The starting design is a 65-residue helical minibinder, set against a phage tail assembly chaperone-like domain-containing protein from an unclassified Pseudomonas.

Target: MERFYSQSTGCIYLSGLHAKMPNDAVPITQQRFLAVIGDPKPGKDRSHDVDGLPILIDSTPATEFELIASARRWRDEQLMATQWLVDRDRDEEAASVPLTLTTDDFHDLLNYRQELRDWPITSGFPKETSRPLAPDWLAQTLSGA

Starting design: GMSEKELFEKIKGKEPDEIFKIVFEYLKDKGLIKDPDKQEQKIKDYVAEIESEEELKKLINYLLQ

This is the structural model for those sequences.
Amino acid sequence: MERFYSQSTGCIYLSGLHAKMPNDAVPITQQRFLAVIGDPKPGKDRSHDVDGLPILIDSTPATEFELIASARRWRDEQLMATQWLVDRDRDEEAASVPLTLTTDDFHDLLNYRQELRDWPITSGFPKETSRPLAPDWLAQTLSGA
Amino acid sequence: GMSEKELFEKIKGKEPDEIFKIVFEYLKDKGLIKDPDKQEQKIKDYVAEIESEEELKKLINYLLQ
Repeated sequence: MERFYSQSTGCIYLSGLHAKMPNDAVPITQQRFLAVIGDPKPGKDRSHDVDGLPILIDSTPATEFELIASARRWRDEQLMATQWLVDRDRDEEAASVPLTLTTDDFHDLLNYRQELRDWPITSGFPKETSRPLAPDWLAQTLSGA
Repeated sequence: GMSEKELFEKIKGKEPDEIFKIVFEYLKDKGLIKDPDKQEQKIKDYVAEIESEEELKKLINYLLQ
């Protein structure tokens, strides 16, 4: 069976199995199929040549856009995951009961949350190496279910 | 919900672009679409090679990685 590729559908077709193909379907070699679809080099994006066949190109601004979106999502998740700690501290203070977090730990929590809010305007954003560092105690507290 | 066996019977004998639509809707109905663009591309890359229920199950597992 011979492989065909259609740019208009983005699908592979097999000549011995699929009777109908889009008008733009063209033969694709096994070498091209493996290089672009089967075992693509990391860090490349898929595009098409003038014949409508898939090729790999260097990543472009769309990859940067995806990194920014992912970093904002991660940041929002950290703020959401820690909100209950702020709420509890407020409730404990309002009810005049002993605070669960020490003054220093609560201050570290608030500072971390402020660094999360400010991270998108820093020069390191969206690099993972520039993520605000959580207080040491926070990971254990969030996983202590 | 539709079972994987029912899914295979629904896609049997169809062309790849139609199979893609059916499989994608199945995953969406099951709440299994987590990265639509990446999952769409993976389906389109491999759907033509599905000739059995076992191969369909392997593709679905691959899509959920």

All structures and outcomes here are computed, so statements about binding describe predicted interface quality and have not been tested by experiment.

The binder presents its third helix and the start of its second to a patch of target strands and loops beside a helix. Binder E15, in the loop before helix 2, lies against target H18 and K20, and P16 rests on target C11, Y13 and H18. Binder D17 touches target T9 and hydrogen-bonds to Y13.

Along binder helix 3, Q41 leans on target R46, while K44 lies across target T9, G10 and C11 and hydrogen-bonds to the T9 backbone. Binder D45 touches target I37 and forms a salt bridge with R46. Further on, binder A48 sits against target I12, E49 pairs with target R3, and E51, in the following loop, meets target L17. This design is the current lead as the run begins, and every edit is to the binder.

The first step is E15D+D45K, and the modelled interface deteriorates sharply. The variant finds no reliable pose, so its contacts cannot be read. D45K puts a positive charge where an acid paired with target R46, which makes repulsion a likely cause. E15D also shortens the side chain lying on target H18 and K20, however, and the two effects cannot be separated.

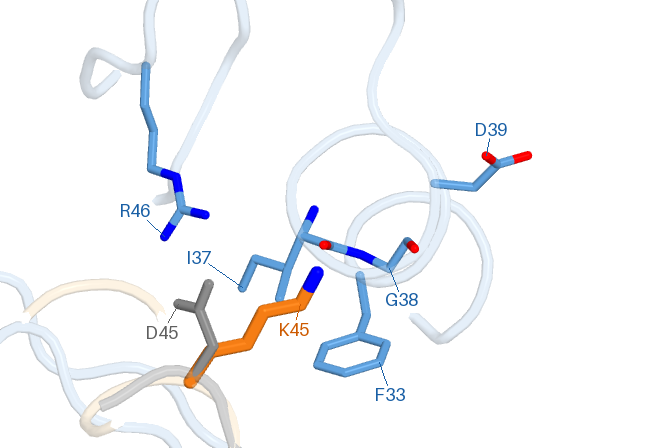
D45K, laid onto the earlier pose near target I37 and R46, with the old side chain gray, the new one orange and target residues blue. In every panel, a dashed line is a polar contact in that particular model; a bond that most other predictions lack is treated as absent in the text.

With E15S+D17N, predicted binding is reduced, and again the placement is uncertain. Serine offers much less surface to target H18 and K20 than glutamate does. Asparagine keeps the size of aspartate but, being neutral, is usually a weaker acceptor for a hydroxyl like that of target Y13. Either loss could matter.

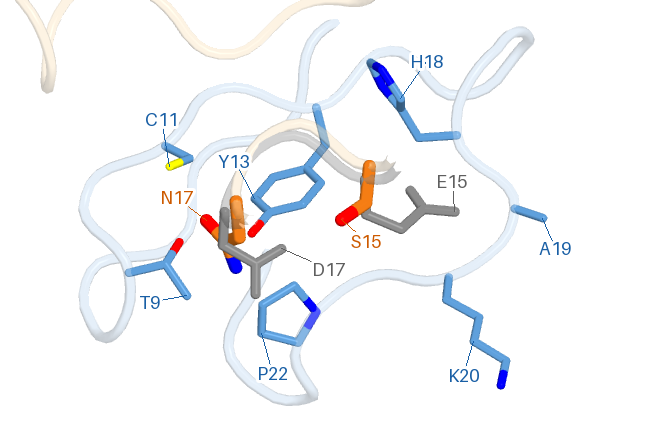
E15S+D17N, laid onto the earlier pose near target T9, Y13, H18 and K20.

Next comes K44Y, a much poorer predicted binder with no dependable pose. As a lone edit, it ties the loss to this position. Lysine runs a slim, flexible chain along target T9, G10 and C11 and offers its amine to the backbone. A rigid ring probably cannot follow that path or make the same hydrogen bond.

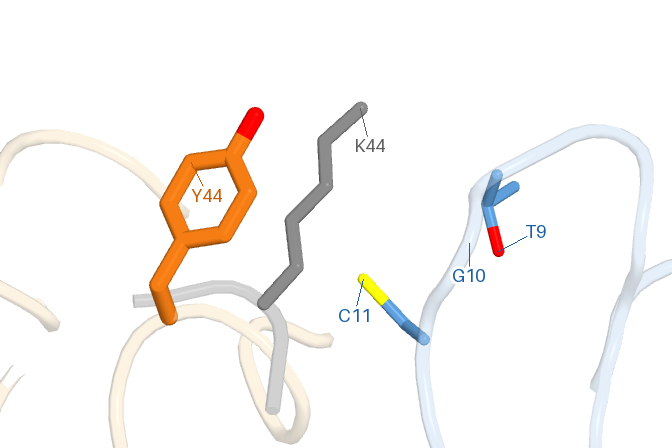
K44Y beside target T9, G10 and C11.

K44E+A48L makes the modelled interaction far weaker, and the binder has no settled position. Glutamate cannot donate lysine's hydrogen bond to the target T9 backbone, while leucine needs more room than alanine against target I12. Crowding is possible, but the loss of K44 could be enough on its own.

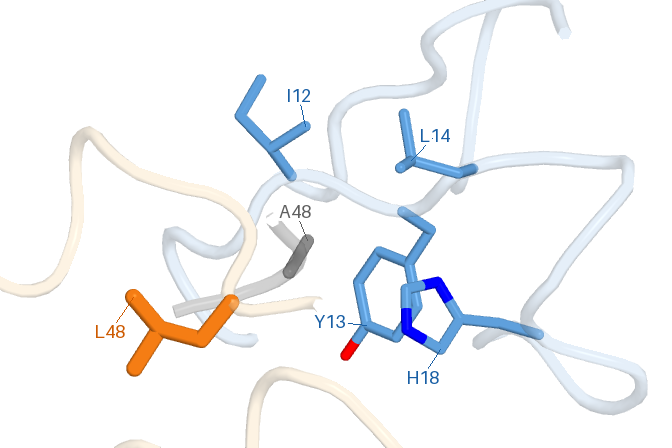
A48L, laid onto the earlier pose near target I12, Y13 and L14.

The D17K+A48G step gives a poorer predicted binder, whose pose is also unreliable. Lysine replaces the short acceptor for target Y13 with a long, positive side chain. Glycine removes the methyl group that touched target I12 and tends to loosen a helix. Both are plausible costs, though neither is isolated.

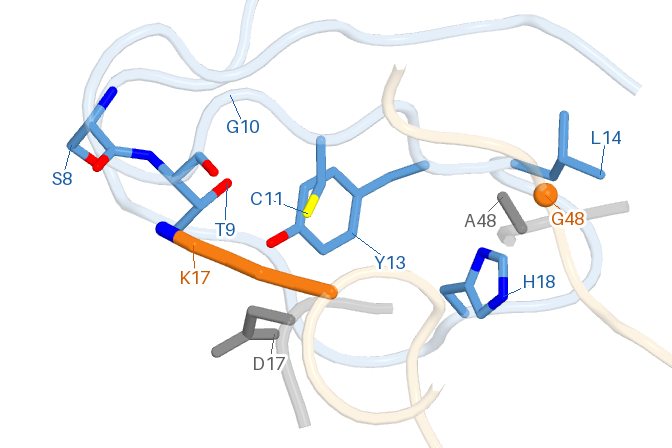
D17K+A48G, laid onto the earlier pose near target T9, C11 and Y13.

For E49N+E51Y, predicted binding is greatly reduced, and no convincing arrangement emerges. Asparagine cannot keep the salt bridge to target R3, and tyrosine brings a large ring to the loop position beside target L17. Together the edits remove both acids from this end of the interface, which may leave R3 without a partner.

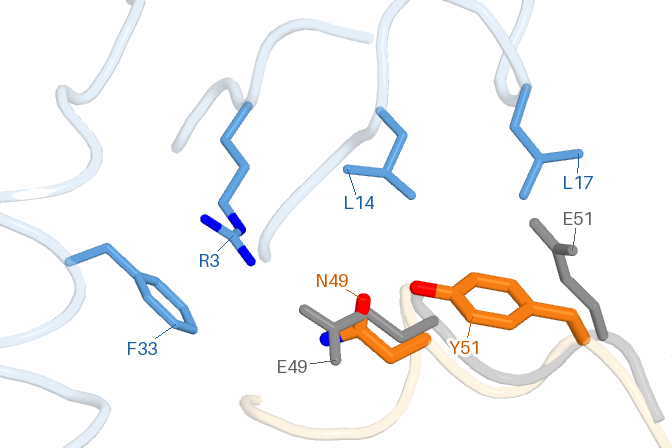
E49N+E51Y, laid onto the earlier pose near target R3, L14, L17 and F33.

With L32K+L59F, the modelled interface improves, and the variant becomes the current lead. Neither position, 32 in a loop or 59 in helix 4, makes a steady target contact before or after, so the contacts do not explain the gain. A polar loop residue or a larger hydrophobic one in the helix might help the binder hold its shape, but that is conjecture.

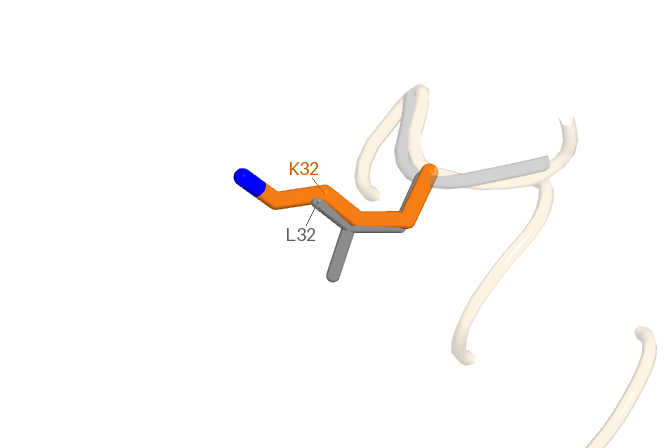
L32K, with the old binder laid onto the new pose and no target residue close enough to draw.

The next step, V47I, yields a better predicted binder and is carried forward. Neither valine nor isoleucine at this helix 3 position keeps contact with the target, yet the pose shifts. Binder E15 gains a hydrogen bond to the backbone of target A19, and A48 and E49 now touch target F33, while E49 gives up its salt bridge with R3. The extra carbon presumably alters packing within the binder, and with it the way helix 3 meets the target.

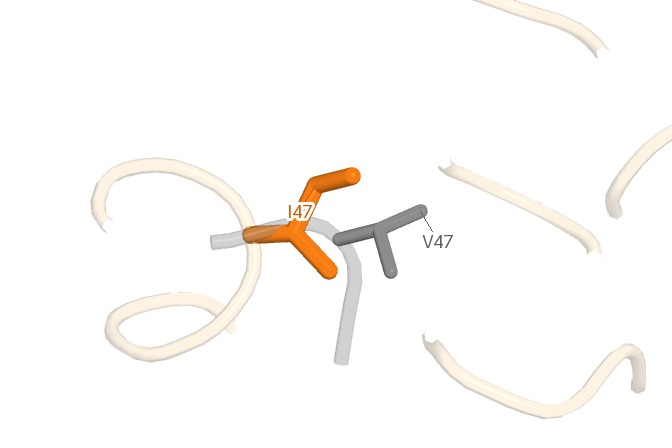
V47I, with no target residue close enough to draw.

Y46K+E49M makes the modelled interaction stronger, and both edits join the current lead. Binder position 46 has no steady target contact as either residue. At 49, methionine lies against target F33 as glutamate did, while binder A48 loses its contact with that ring. A flexible, nonpolar thioether should suit an aromatic face better than an acid that has lost its salt bridge. That makes E49M the easier edit to explain, although Y46K may contribute.

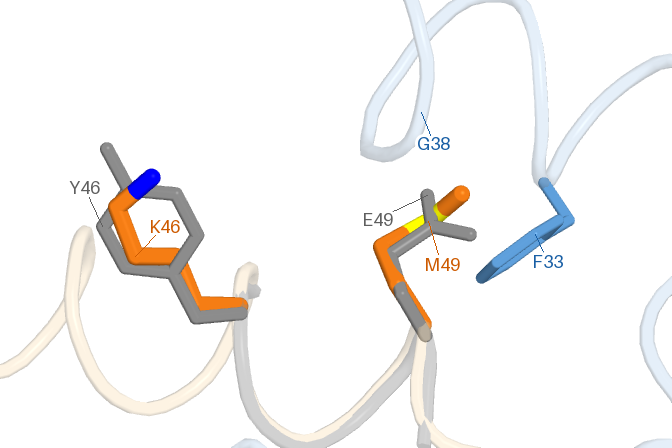
Y46K+E49M near target F33 and G38.

After D45E, predicted binding is reduced. Glutamate still touches target I37 and still forms the salt bridge with R46, so the contacts alone do not account for the drop. The longer side chain may have to fold awkwardly, or give up more freedom, to do what aspartate does directly.

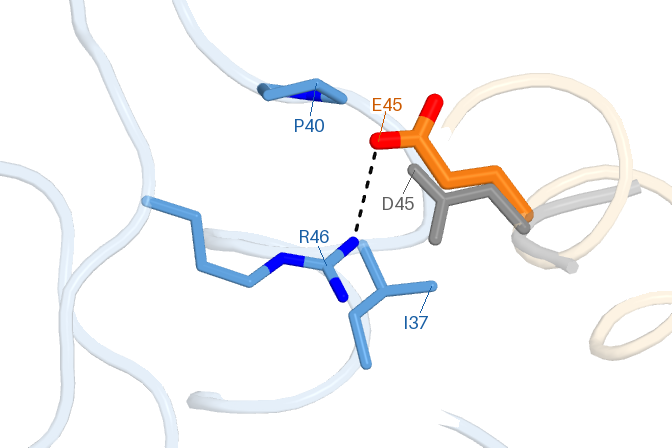
D45E beside target I37, P40 and R46.

E4I+D17N causes the modelled interface to deteriorate markedly. Position 4, in helix 1, stays clear of the target. N17 touches target T9 and now C11, but the hydrogen bond to Y13 is gone. Binder E15 loses both target H18 and the A19 backbone bond, and K44 comes off target G10, although Q41 gains a hydrogen bond to the G10 backbone. The pattern suggests that D17 helps hold this whole edge in place, but an indirect effect of E4I cannot be excluded.

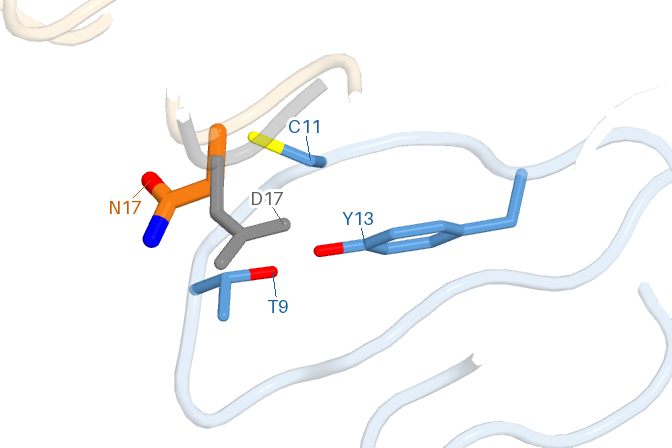
D17N beside target T9, C11 and Y13.

K44F is a far poorer predicted binder. The ring keeps contact with target C11 but loses G10 and cannot hydrogen-bond to the T9 backbone. The disturbance reaches binder D17, which lets go of target T9 and Y13. As with tyrosine, an aromatic side chain seems unable to replace lysine, and the two helices appear to depend on each other around the target's T9 loop.

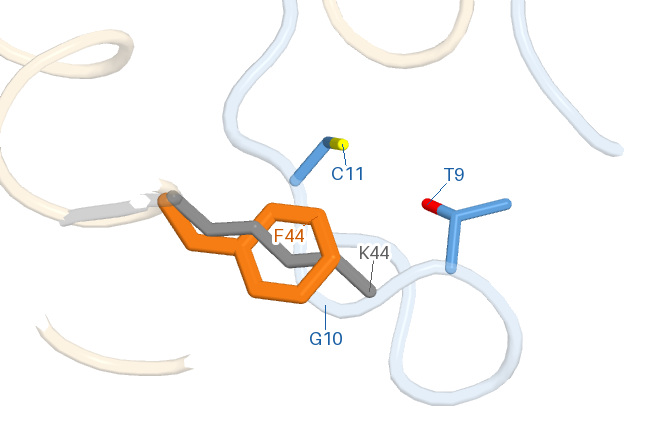
K44F beside target T9, G10 and C11, with the old binder laid onto the new pose.

With K14I+D45N, the modelled interaction gets weaker. Binder loop position 14 only grazes target H18, as lysine or isoleucine. N45 stays against target I37, but its link to R46 is now a hydrogen bond in place of a salt bridge. The missing charge is the likelier cause, though K14I is not tested separately.

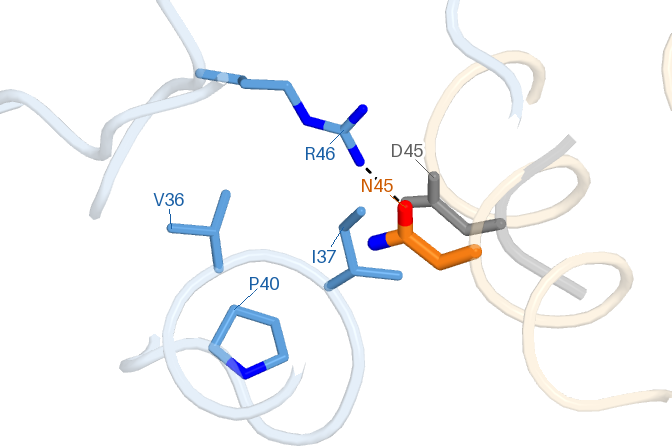
D45N beside target V36, I37, P40 and R46.

Q41I+K44L leaves predicted binding much reduced, with no trustworthy pose. Leucine has a greasy surface to offer target G10 and C11 but no donor for the T9 backbone. Isoleucine at 41 also puts a branched, nonpolar group where glutamine lay against target R46, so the blame may be shared.

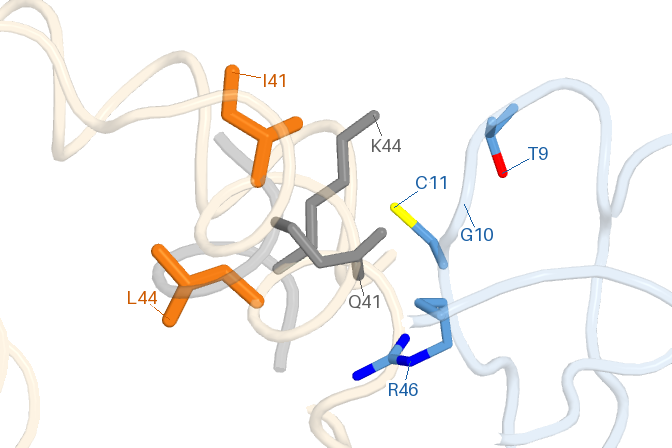
Q41I+K44L, laid onto the earlier pose near target T9, G10, C11 and R46.

For Q41E+K44V, the modelled interface deteriorates severely, and the binder's position is again unresolved. Glutamate could in principle pair with target R46, but valine has neither the reach nor the amine that lysine brings to the target's T9 loop. Any benefit from the new acid is hidden in this pairing.

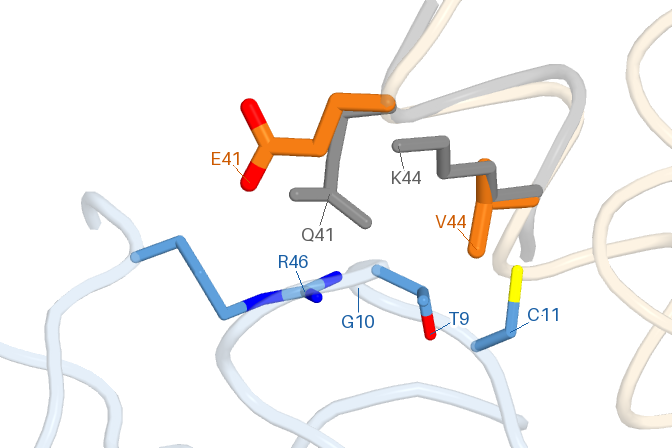
Q41E+K44V, laid onto the earlier pose near target T9, G10, C11 and R46.

K44I+D45P gives a much poorer predicted binder that settles into no clear pose. These edits remove the groups that bond to the target T9 backbone and to R46. Proline also lacks the backbone NH that a helix needs, so it may distort helix 3 in the middle of the binding face.

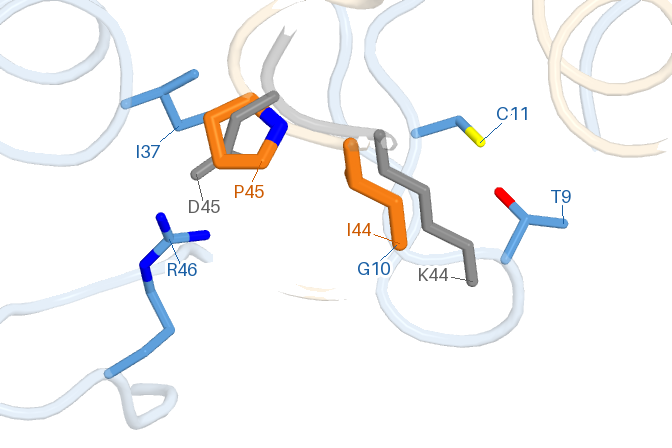
K44I+D45P, laid onto the earlier pose near target T9, C11, I37 and R46.

With E40K, predicted binding is essentially unchanged, and the current lead stays as it is. Although position 40 is on helix 3, neither residue there makes a steady target contact. That probably explains why reversing its charge matters so little.

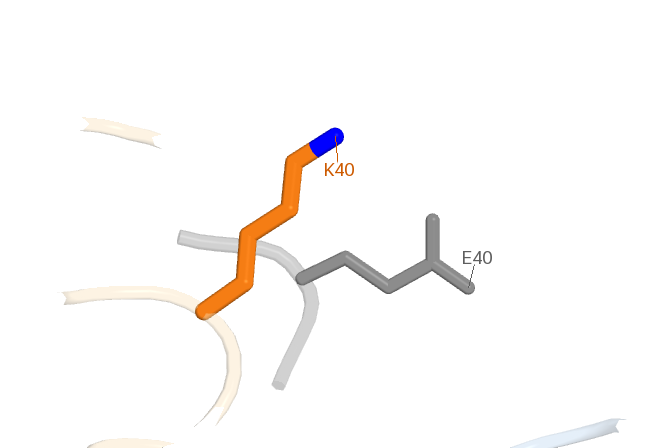
E40K, with no target residue close enough to draw.

D45I+E51Q makes the modelled interaction far weaker, and no pose can be assigned with confidence. In the current lead, binder E51 has taken over the salt bridge with target R3 and rests against target L14. Glutamine removes that charge, while isoleucine removes the one facing target R46. Whatever isoleucine might gain against target I37 does not appear to make up for leaving both arginines without their acids.

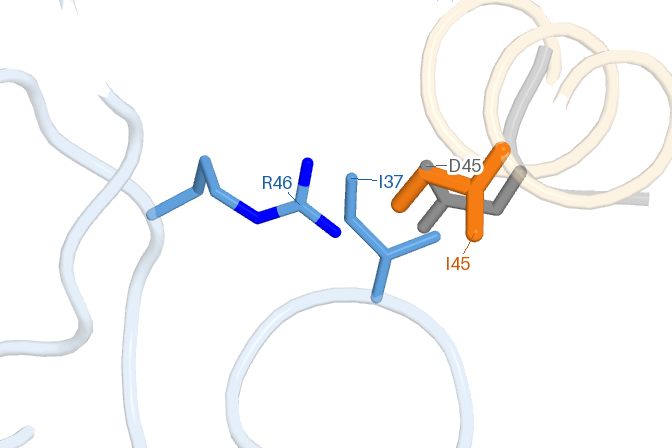
D45I, laid onto the earlier pose near target I37 and R46.

The best design of the run carries L32K+Y46K+V47I+E49M+L59F. It is a far better predicted binder than the start, and its interface is modelled with confidence. Of its edited residues, only M49 makes steady contact with the target.

Final design: GMSEKELFEKIKGKEPDEIFKIVFEYLKDKGKIKDPDKQEQKIKDKIAMIESEEELKKFINYLLQ

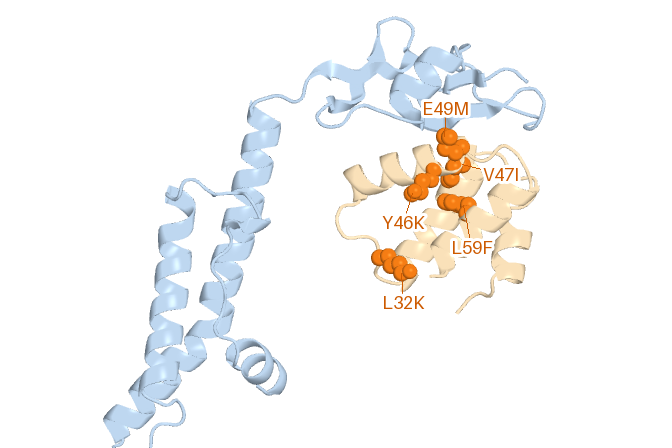
The final complex, with the target pale blue, the binder pale orange and the side chains that differ from the start as orange spheres.

Against this target, the predictions favor keeping the polar anchors and adjusting the structure around them. The clearest requirement is lysine at binder position 44, long and slender enough to lie on target G10 and C11 while donating a hydrogen bond to the T9 backbone. Aromatic replacements do badly on their own, and so does every pair containing an aliphatic or acidic residue there. Position 45 favors a short acid against target I37 and R46, with even glutamate falling short. Aspartate also appears best at 17, where it accepts a hydrogen bond from target Y13.

The favored design supports these anchors with E15 along target H18, A19 and K20, P16 on target C11, Y13 and H18, and Q41 against target R46. It has a small alanine at 48 against target I12, a nonpolar methionine at 49 on target F33, and an acid at 51 for target R3. These preferences are less certain, because P16 is never varied and the others change only in pairs. The predictions argue against stripping the acids that face the arginines, putting bulky or purely greasy residues at 44, or placing proline in helix 3. They also favor exploring positions with no steady target contact, since an edit as small as V47I can reseat the binder and improve the modelled interface.